# Shaping an antibody against a DUF4286 protein

An arginine stands on a helix among acidic neighbours, at the heart of the patch this antibody Fv faces. The target is a DUF4286 domain-containing protein from Planctomycetota.

Target: MGIDGLHLDPGDDRHRNTKCRIRRLMTYRYTVRAFFEHEGVADEWVRWLQEGHCREVLDGGARSAEILEIEDVENGFEVRYDFPDKAGFERYERTHAPSLREEGLARFPTERGITYERACGCVIHVEG

Starting Fv: VH: QVQLVESGGGVVQPGRSLRLSCAASGFTFSSYNMHWVRQTPDRGLEWVAIISVVRNRQFYADSVKGRFTISRDNYKNTLYLQMNSLRAEDTAVYFCAREGFDKSSPRYFDYWGQGTLVTVSS VL: DIQMTQSPSTLSASVGDRVTITCRASQSISNYLAWYQQKPGKAPKLLIYKASTLHTGVPSRFSGSGSGTEFTLTISGLQPDDFVTYYCLQNYNGRTFGQGTKVEIK

Computed backbone of the complex, before any changes:
Amino acid sequence: MGIDGLHLDPGDDRHRNTKCRIRRLMTYRYTVRAFFEHEGVADEWVRWLQEGHCREVLDGGARSAEILEIEDVENGFEVRYDFPDKAGFERYERTHAPSLREEGLARFPTERGITYERACGCVIHVEG
Amino acid sequence: QVQLVESGGGVVQPGRSLRLSCAASGFTFSSYNMHWVRQTPDRGLEWVAIISVVRNRQFYADSVKGRFTISRDNYKNTLYLQMNSLRAEDTAVYFCAREGFDKSSPRYFDYWGQGTLVTVSS
Amino acid sequence: DIQMTQSPSTLSASVGDRVTITCRASQSISNYLAWYQQKPGKAPKLLIYKASTLHTGVPSRFSGSGSGTEFTLTISGLQPDDFVTYYCLQNYNGRTFGQGTKVEIK
Repeated sequence: MGIDGLHLDPGDDRHRNTKCRIRRLMTYRYTVRAFFEHEGVADEWVRWLQEGHCREVLDGGARSAEILEIEDVENGFEVRYDFPDKAGFERYERTHAPSLREEGLARFPTERGITYERACGCVIHVEG
Repeated sequence: QVQLVESGGGVVQPGRSLRLSCAASGFTFSSYNMHWVRQTPDRGLEWVAIISVVRNRQFYADSVKGRFTISRDNYKNTLYLQMNSLRAEDTAVYFCAREGFDKSSPRYFDYWGQGTLVTVSS
Repeated sequence: DIQMTQSPSTLSASVGDRVTITCRASQSISNYLAWYQQKPGKAPKLLIYKASTLHTGVPSRFSGSGSGTEFTLTISGLQPDDFVTYYCLQNYNGRTFGQGTKVEIK
């Protein structure tokens, strides 16, 4: 009558724990680039992001939002949103993004001389 | 109370320069885009220039581009318009205007000064 | 450039009348349209933005409608202080005013 648990470990919880740690380390980045024919529209777009829209994306689960002006591209901007993981981004896409995207496109449709590029992916390395 | 008070208007000859000022009070001046708008009896209202809080970027109407410079001093809560190479068609009442802020709406001029008259004549 | 055509240039009316002022854009501007009132010797005053939203403190007799290329300002029950000039402004791309409508007492 020992504490012999040879049958007590049929599943290897180490594999499950490894997957959990890996997922917790995988920041998921959503990037939007916008290119503008009109300087004033670009300014309005950046102001709109700064004055509320970035906060709304954070309220939707992003942990950071960064706006940059692209060098050597006239009126080119990029916004980077980092989510805790891909599942967090997918939840944002279901619960918050539809209304936020609708408002954004209503204000800043491509007819205002705007070209959008979007990308997303996992951050697989950070060096610091 | 939001207040905007223009000054510096006057009578000048063509080709000369003039600097307008707009003293702001009653709001956090540095948080707002600021504009100059001018008015004549025959052409009505015409937007002239904006200075944005985004890195103090400036944009101009084509009619004044290269001749006019908008600037601001956030310490003095003052907006400026430097007008060089003035022409007869620049004769107008010049208003400074504040761009309203509402993340759910388009930008609009919610407060204006009383205007200052610039007359460019020989 | 987006051109704004305002009509009529002048209209005559009496106190209590309902009047309508029209502004037409040379291309679609969605709802990026504001209406301003200007009394003689004064700066313009914002009445309506987003085509139909009343600015704070503006009496409910003022209303706006339209989207795209055709917009209207309606004043229901004109008051003595309403016999002044009205301007539309587009802010879709750049900023362009209409040429104005003067409302005169009949």

Every structure and outcome here is computed, with nothing measured in a lab. Numbering runs sequentially along each chain, and each mutant is built from, and compared with, the best design so far.

## Heavy S31H, heavy D102N, light N91S

Q: Heavy S31 grazes that arginine, target R47. Heavy D102 grazes target R107, and light N91 target E44 and R112. Do these swaps favour or disfavour binding?

A: They are predicted to disfavour it and are dropped. No reliable pose emerges, and such faint contacts do not explain why.

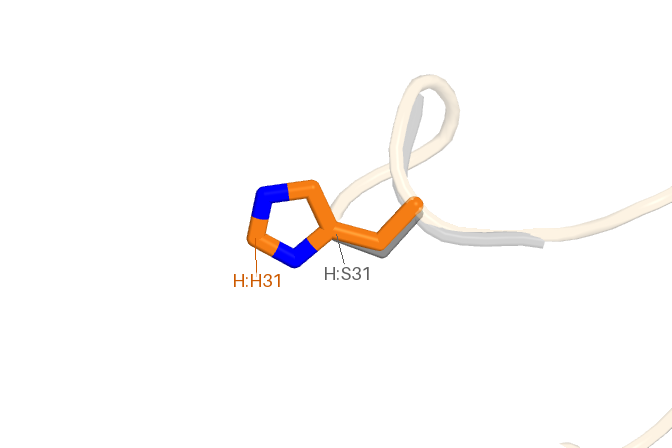
Heavy S31H overlaid on the earlier pose, old side chain gray and new orange, with no target residue (blue in other close-ups) near enough to draw. In every panel, a dashed line is a polar contact in that particular model; the text counts only contacts that most of the models share.

## Heavy K103Y, light Y32F, light N91S

Q: Heavy K103 salt-bridges target E56, light Y32 hydrogen-bonds target R107 and R112, and light N91 is peripheral. Is this mutant an improvement?

A: Yes, a predicted improvement, and all three swaps stay. Heavy Y103 lies against target W48, G52 and H53 and hydrogen-bonds E56. Light F32 rests on both arginines, while light S91 skims R112. The broad tyrosine ring may outdo a salt bridge, though no swap is isolated.

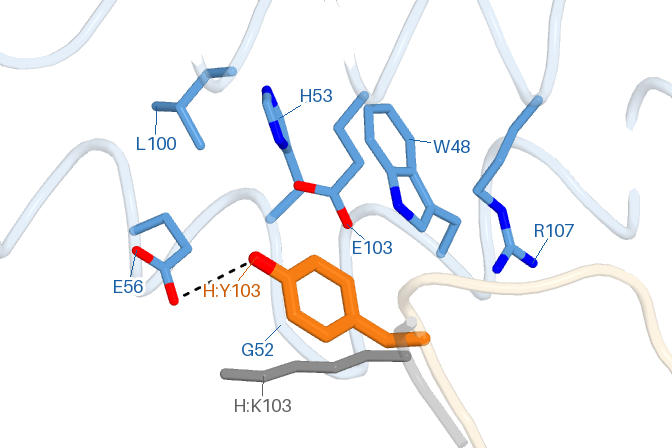
Heavy K103Y with target W48, G52, H53 and E56.

## Heavy S52T, heavy S104N, light F32Y

Q: Heavy S52 hydrogen-bonds target D43, heavy S104 brushes target E103 and R107, and light F32 meets target R107 and R112. Suppose all three change: what happens?

A: Predicted binding weakens sharply, with no trustworthy pose. Threonine's extra methyl might crowd D43, but any of the swaps could be responsible.

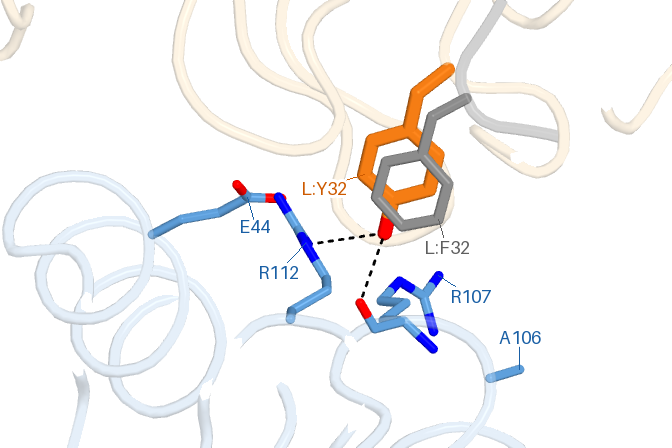
Light F32Y with target R107 and R112.

## Heavy S52G

Q: Here only the serine bonded to target D43 changes. Is the mutant a worse binder?

A: Yes, far worse in the prediction, and its placement is uncertain. Glycine has no hydroxyl and loosens the backbone, so that hydrogen bond, the loop's shape, or both probably matter.

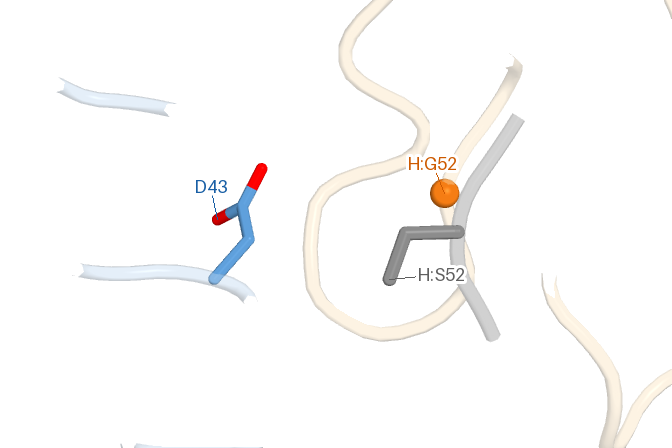
Heavy S52G with target D43.

## Heavy N33D, heavy P106L, light N93S

Q: Heavy N33 hydrogen-bonds target R47, heavy P106 grazes target R107, and light N93 contacts target H38. How does this mutant fare?

A: It is predicted to fare much worse, without a dependable pose. Aspartate might suit R47, yet acidic D43 is nearby, and losing proline may reshape CDR-H3.

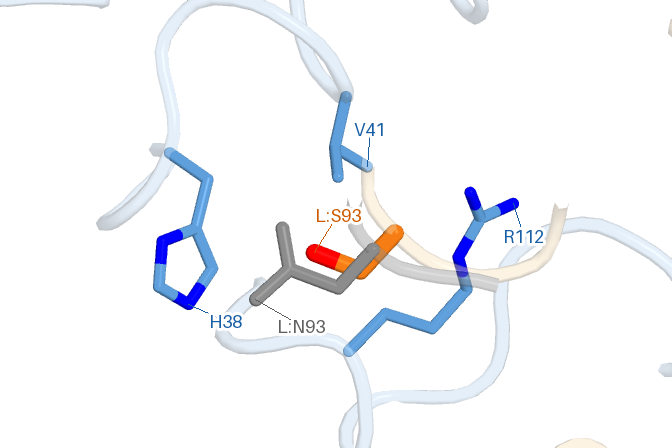
Light N93S overlaid on the earlier pose, with target H38, V41 and R112.

## Heavy S31R, F59Y and D102L

Q: Heavy S31 and D102 make backbone hydrogen bonds to target R47 and R107 respectively, and heavy F59 covers target E39, G40 and D43. How does this mutant bind?

A: Far more weakly, by prediction. With no credible complex to inspect, the cause stays open.

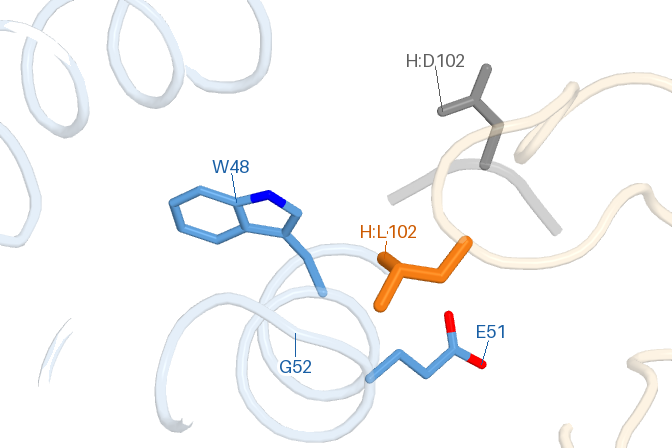
Heavy D102L overlaid on the earlier pose, with target W48, E51 and G52.

## Heavy S31R, V53T and Y103L

Q: Heavy S31 and V53 touch target R47, while heavy Y103 spans target W48, G52, H53 and E56. Do the swaps favour binding?

A: They strongly disfavour predicted binding, leaving the pose unresolved. Leucine lacks tyrosine's ring and hydroxyl, but heavy S31R, shared with the previous mutant, is also suspect.

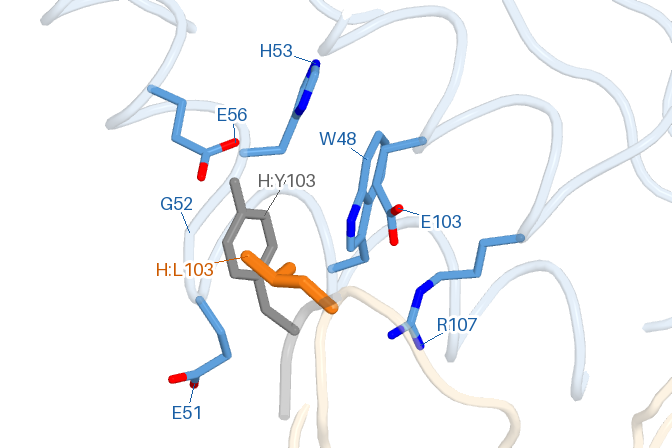
Heavy Y103L with target W48, G52, H53 and E56.

## Heavy S31K, light S91N, light Y92F

Q: Heavy S31 bonds to target R47 through the backbone. Light S91 skims target R112, which light Y92 leans on and hydrogen-bonds. Is this an improvement?

A: Yes, the prediction improves, and the swaps are kept. Heavy K31 retains its backbone bond, the restored light N91 gains one to R112, and light F92 extends to target P109 and E111. A less polar ring plausibly suits the proline, though credit is shared.

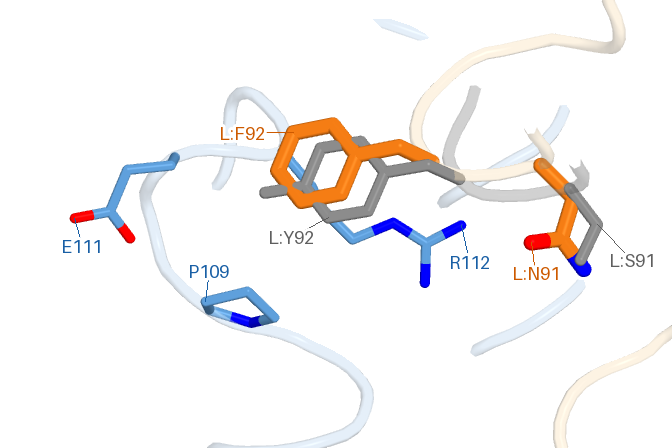
Light Y92F and S91N with target P109, E111 and R112.

## Light N93V

Q: Light N93 sits against target H38. Suppose valine replaces it: what happens?

A: Predicted binding improves, so valine stays. It still contacts H38, while heavy Y103 loses a hydrogen bond to target E103. A compact, nonpolar side chain probably sits more comfortably against the histidine ring.

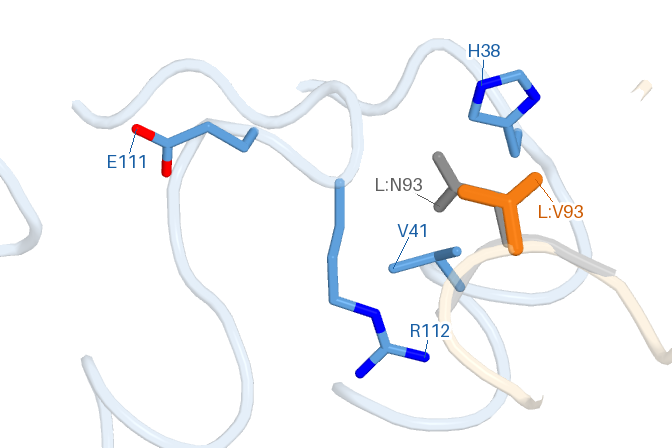
Light N93V with target H38 and V41.

## Light V93Q

Q: Light V93 now rests on target H38. Does glutamine make a worse binder?

A: Yes, a much worse one by prediction, with no settled pose. Its longer, polar side chain presumably fits this spot poorly.

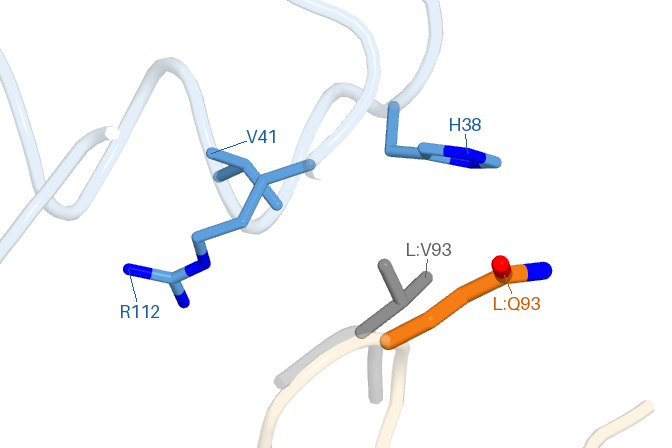
Light V93Q overlaid on the earlier pose, with target H38 and V41.

## Heavy F101K, light V93H

Q: Heavy F101 lies across target R47 and E51, and light V93 against target H38. How does this pair fare?

A: Far worse, the prediction says, and it cannot be placed reliably. Lysine could be repelled by R47, or histidine could be too bulky beside H38.

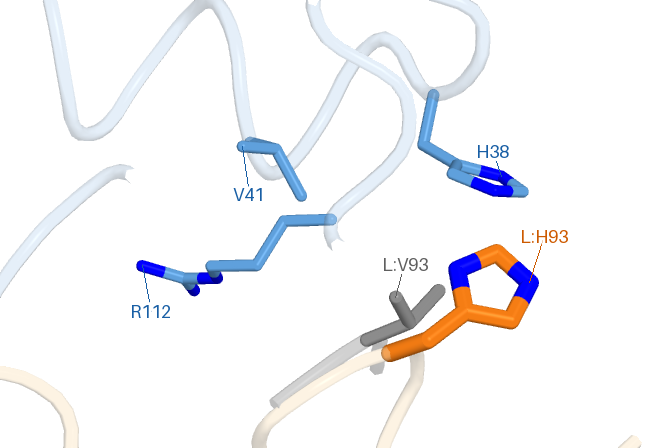
Light V93H overlaid on the earlier pose, with target H38 and V41.

## Heavy V54Y, light F32P

Q: Heavy V54 nestles among target D43, V46 and R47, and light F32 contacts target R107 and R112. How does the mutant bind?

A: Much more weakly in the model, which finds no convincing pose. Tyrosine may overfill valine's space, while proline removes a ring that suits arginine's flat face.

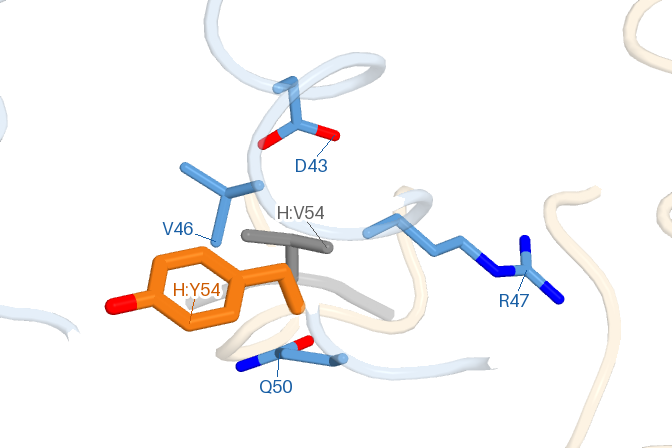
Heavy V54Y overlaid on the earlier pose, with target D43, V46 and R47.

## Heavy R107G, light G94Y, light R95Y

Q: Heavy R107 touches target E44 but sits near the like-charged target R47. Light G94 makes no lasting contact, and light R95 grazes E44. Do these swaps favour binding?

A: They are predicted to favour it and are carried forward. Light Y94 reaches target H38 and G40, hydrogen-bonding the G40 backbone. Heavy G107 and light Y95 make only faint contact, while heavy P106 settles against target R107. Relieved repulsion and the new ring may both contribute.

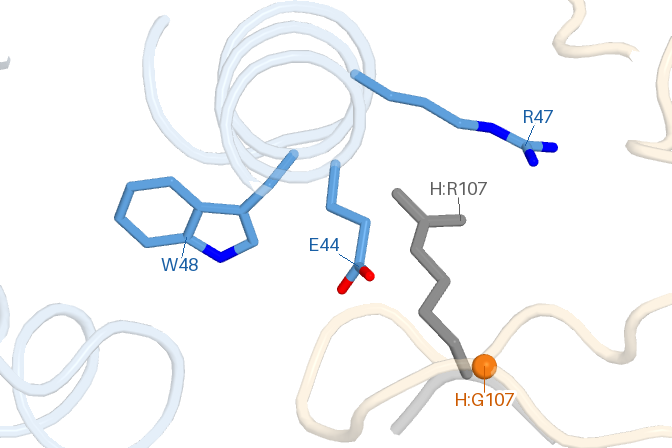
Heavy R107G with target E44, R47 and W48.

## Heavy S52A, heavy S104D, light F92M

Q: Heavy S52 bonds to target D43, heavy S104 brushes target R107, and light F92 covers target P109, E111 and R112. Is this an improvement?

A: No, it is a large predicted step backward. Heavy A52 cannot make the hydrogen bond, heavy D104 lacks stable contact, and light M92 misses P109. Heavy Y103 also loses its packing against target W48, G52 and H53, suggesting a wider disturbance.

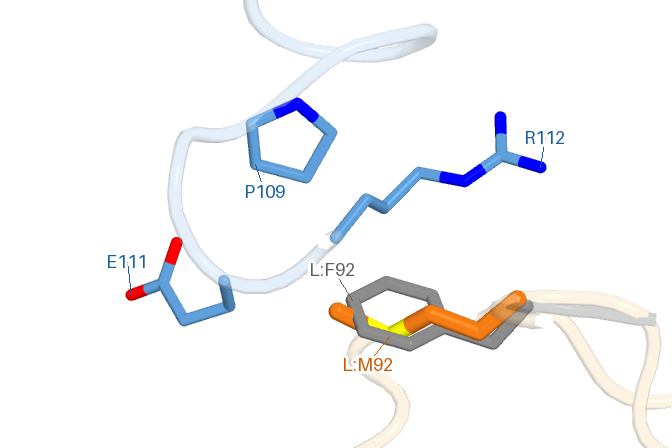
Light F92M with target P109, E111 and R112.

## Heavy G100K and S105T

Q: Heavy G100 has no persistent target contact, and heavy S105 makes a backbone bond to target R107. Suppose both change: what happens?

A: Predicted binding improves, and both are kept. Heavy K100 stays clear of the target, heavy T105 keeps the bond, and heavy Y103 stops packing against target E56. These contacts do not explain the gain.

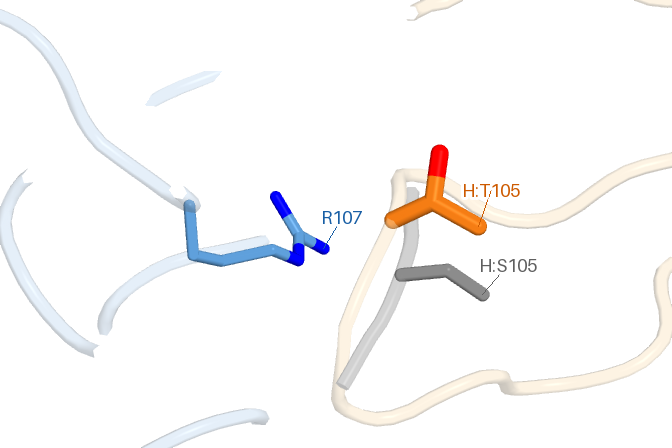
Heavy S105T with target R107.

## Heavy V53Q, V54L and F101Y

Q: All three old residues press on target R47, with heavy V54 also meeting D43 and V46, and heavy F101 meeting E51. Is the mutant a worse binder?

A: Yes, it is predicted to bind worse. Heavy Q53 hydrogen-bonds target E51, but heavy L54 loses contact and heavy Y101 only skims E51. The new bond apparently cannot repay the lost packing around R47.

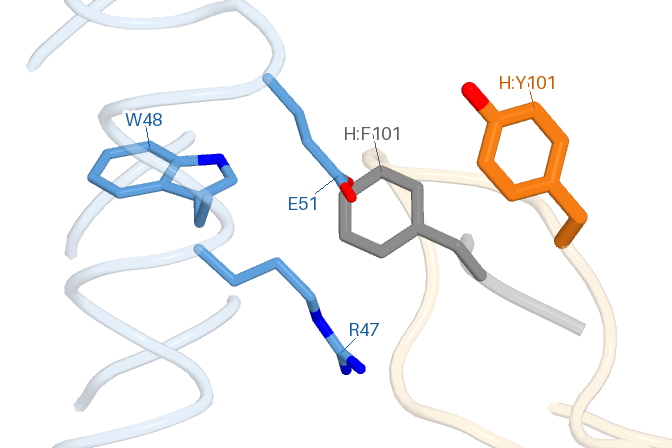
Heavy F101Y with target R47, W48 and E51.

## Heavy S52E, light Y94S

Q: Heavy S52 hydrogen-bonds target D43, and light Y94 contacts target H38 and G40. How does this mutant fare?

A: Far worse in the prediction. Heavy E52 puts negative charge beside D43, and light S94 no longer holds the target. Both probably hurt.

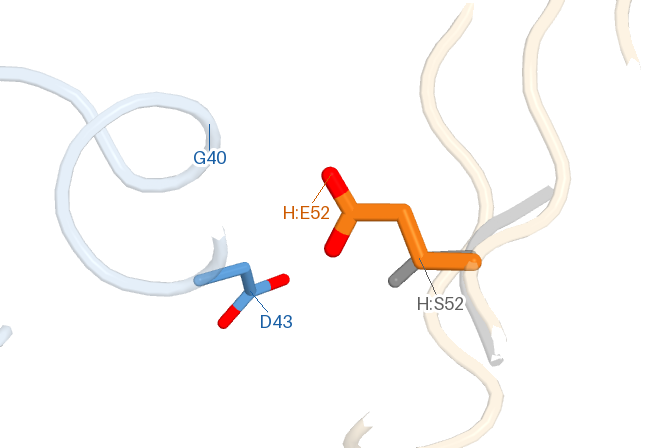
Heavy S52E with target G40 and D43.

## What this target wants

The best design overall is the mutant that adds heavy G100K and S105T. Its modelled interface is confident, and its predicted binding far exceeds the starting design's.

Final Fv: VH: QVQLVESGGGVVQPGRSLRLSCAASGFTFSKYNMHWVRQTPDRGLEWVAIISVVRNRQFYADSVKGRFTISRDNYKNTLYLQMNSLRAEDTAVYFCAREKFDYSTPGYFDYWGQGTLVTVSS VL: DIQMTQSPSTLSASVGDRVTITCRASQSISNFLAWYQQKPGKAPKLLIYKASTLHTGVPSRFSGSGSGTEFTLTISGLQPDDFVTYYCLQNFVYYTFGQGTKVEIK

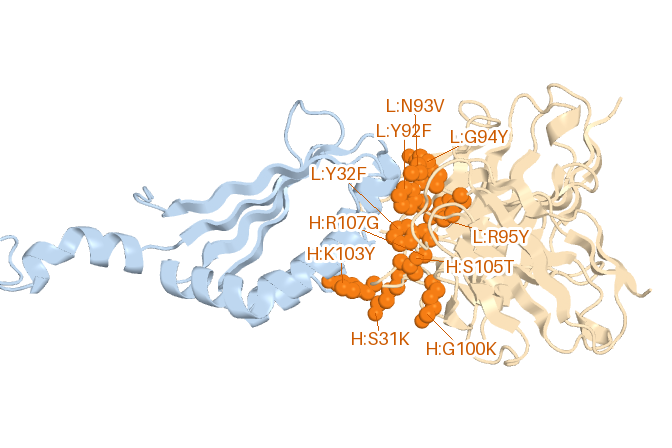
The final complex, target pale blue and binder pale orange, with side chains that differ from the start as orange spheres.

The predictions favour surrounding target R47 with nonpolar heavy V53, V54 and F101, plus a hydrogen bond from heavy N33. Target D43 pairs with the small hydroxyl of heavy S52, and every mutant replacing that serine fares far worse. Heavy R55 and R57, never varied, salt-bridge the acidic patch of target E39, D43 and E69.

Aromatic rings carry much of the rest, although those introduced here all arrive alongside other swaps. Heavy Y103 meets target W48, G52 and H53, light F32 and F92 flank target R112, and light Y94 reaches target G40. Beside target H38, the single swaps at light 93 favour compact, nonpolar valine.

The predictions argue against a long polar side chain at light 93 and, more tentatively, against extra bulk at heavy 54, negative charge facing target D43, and positive side chains crowding target R47.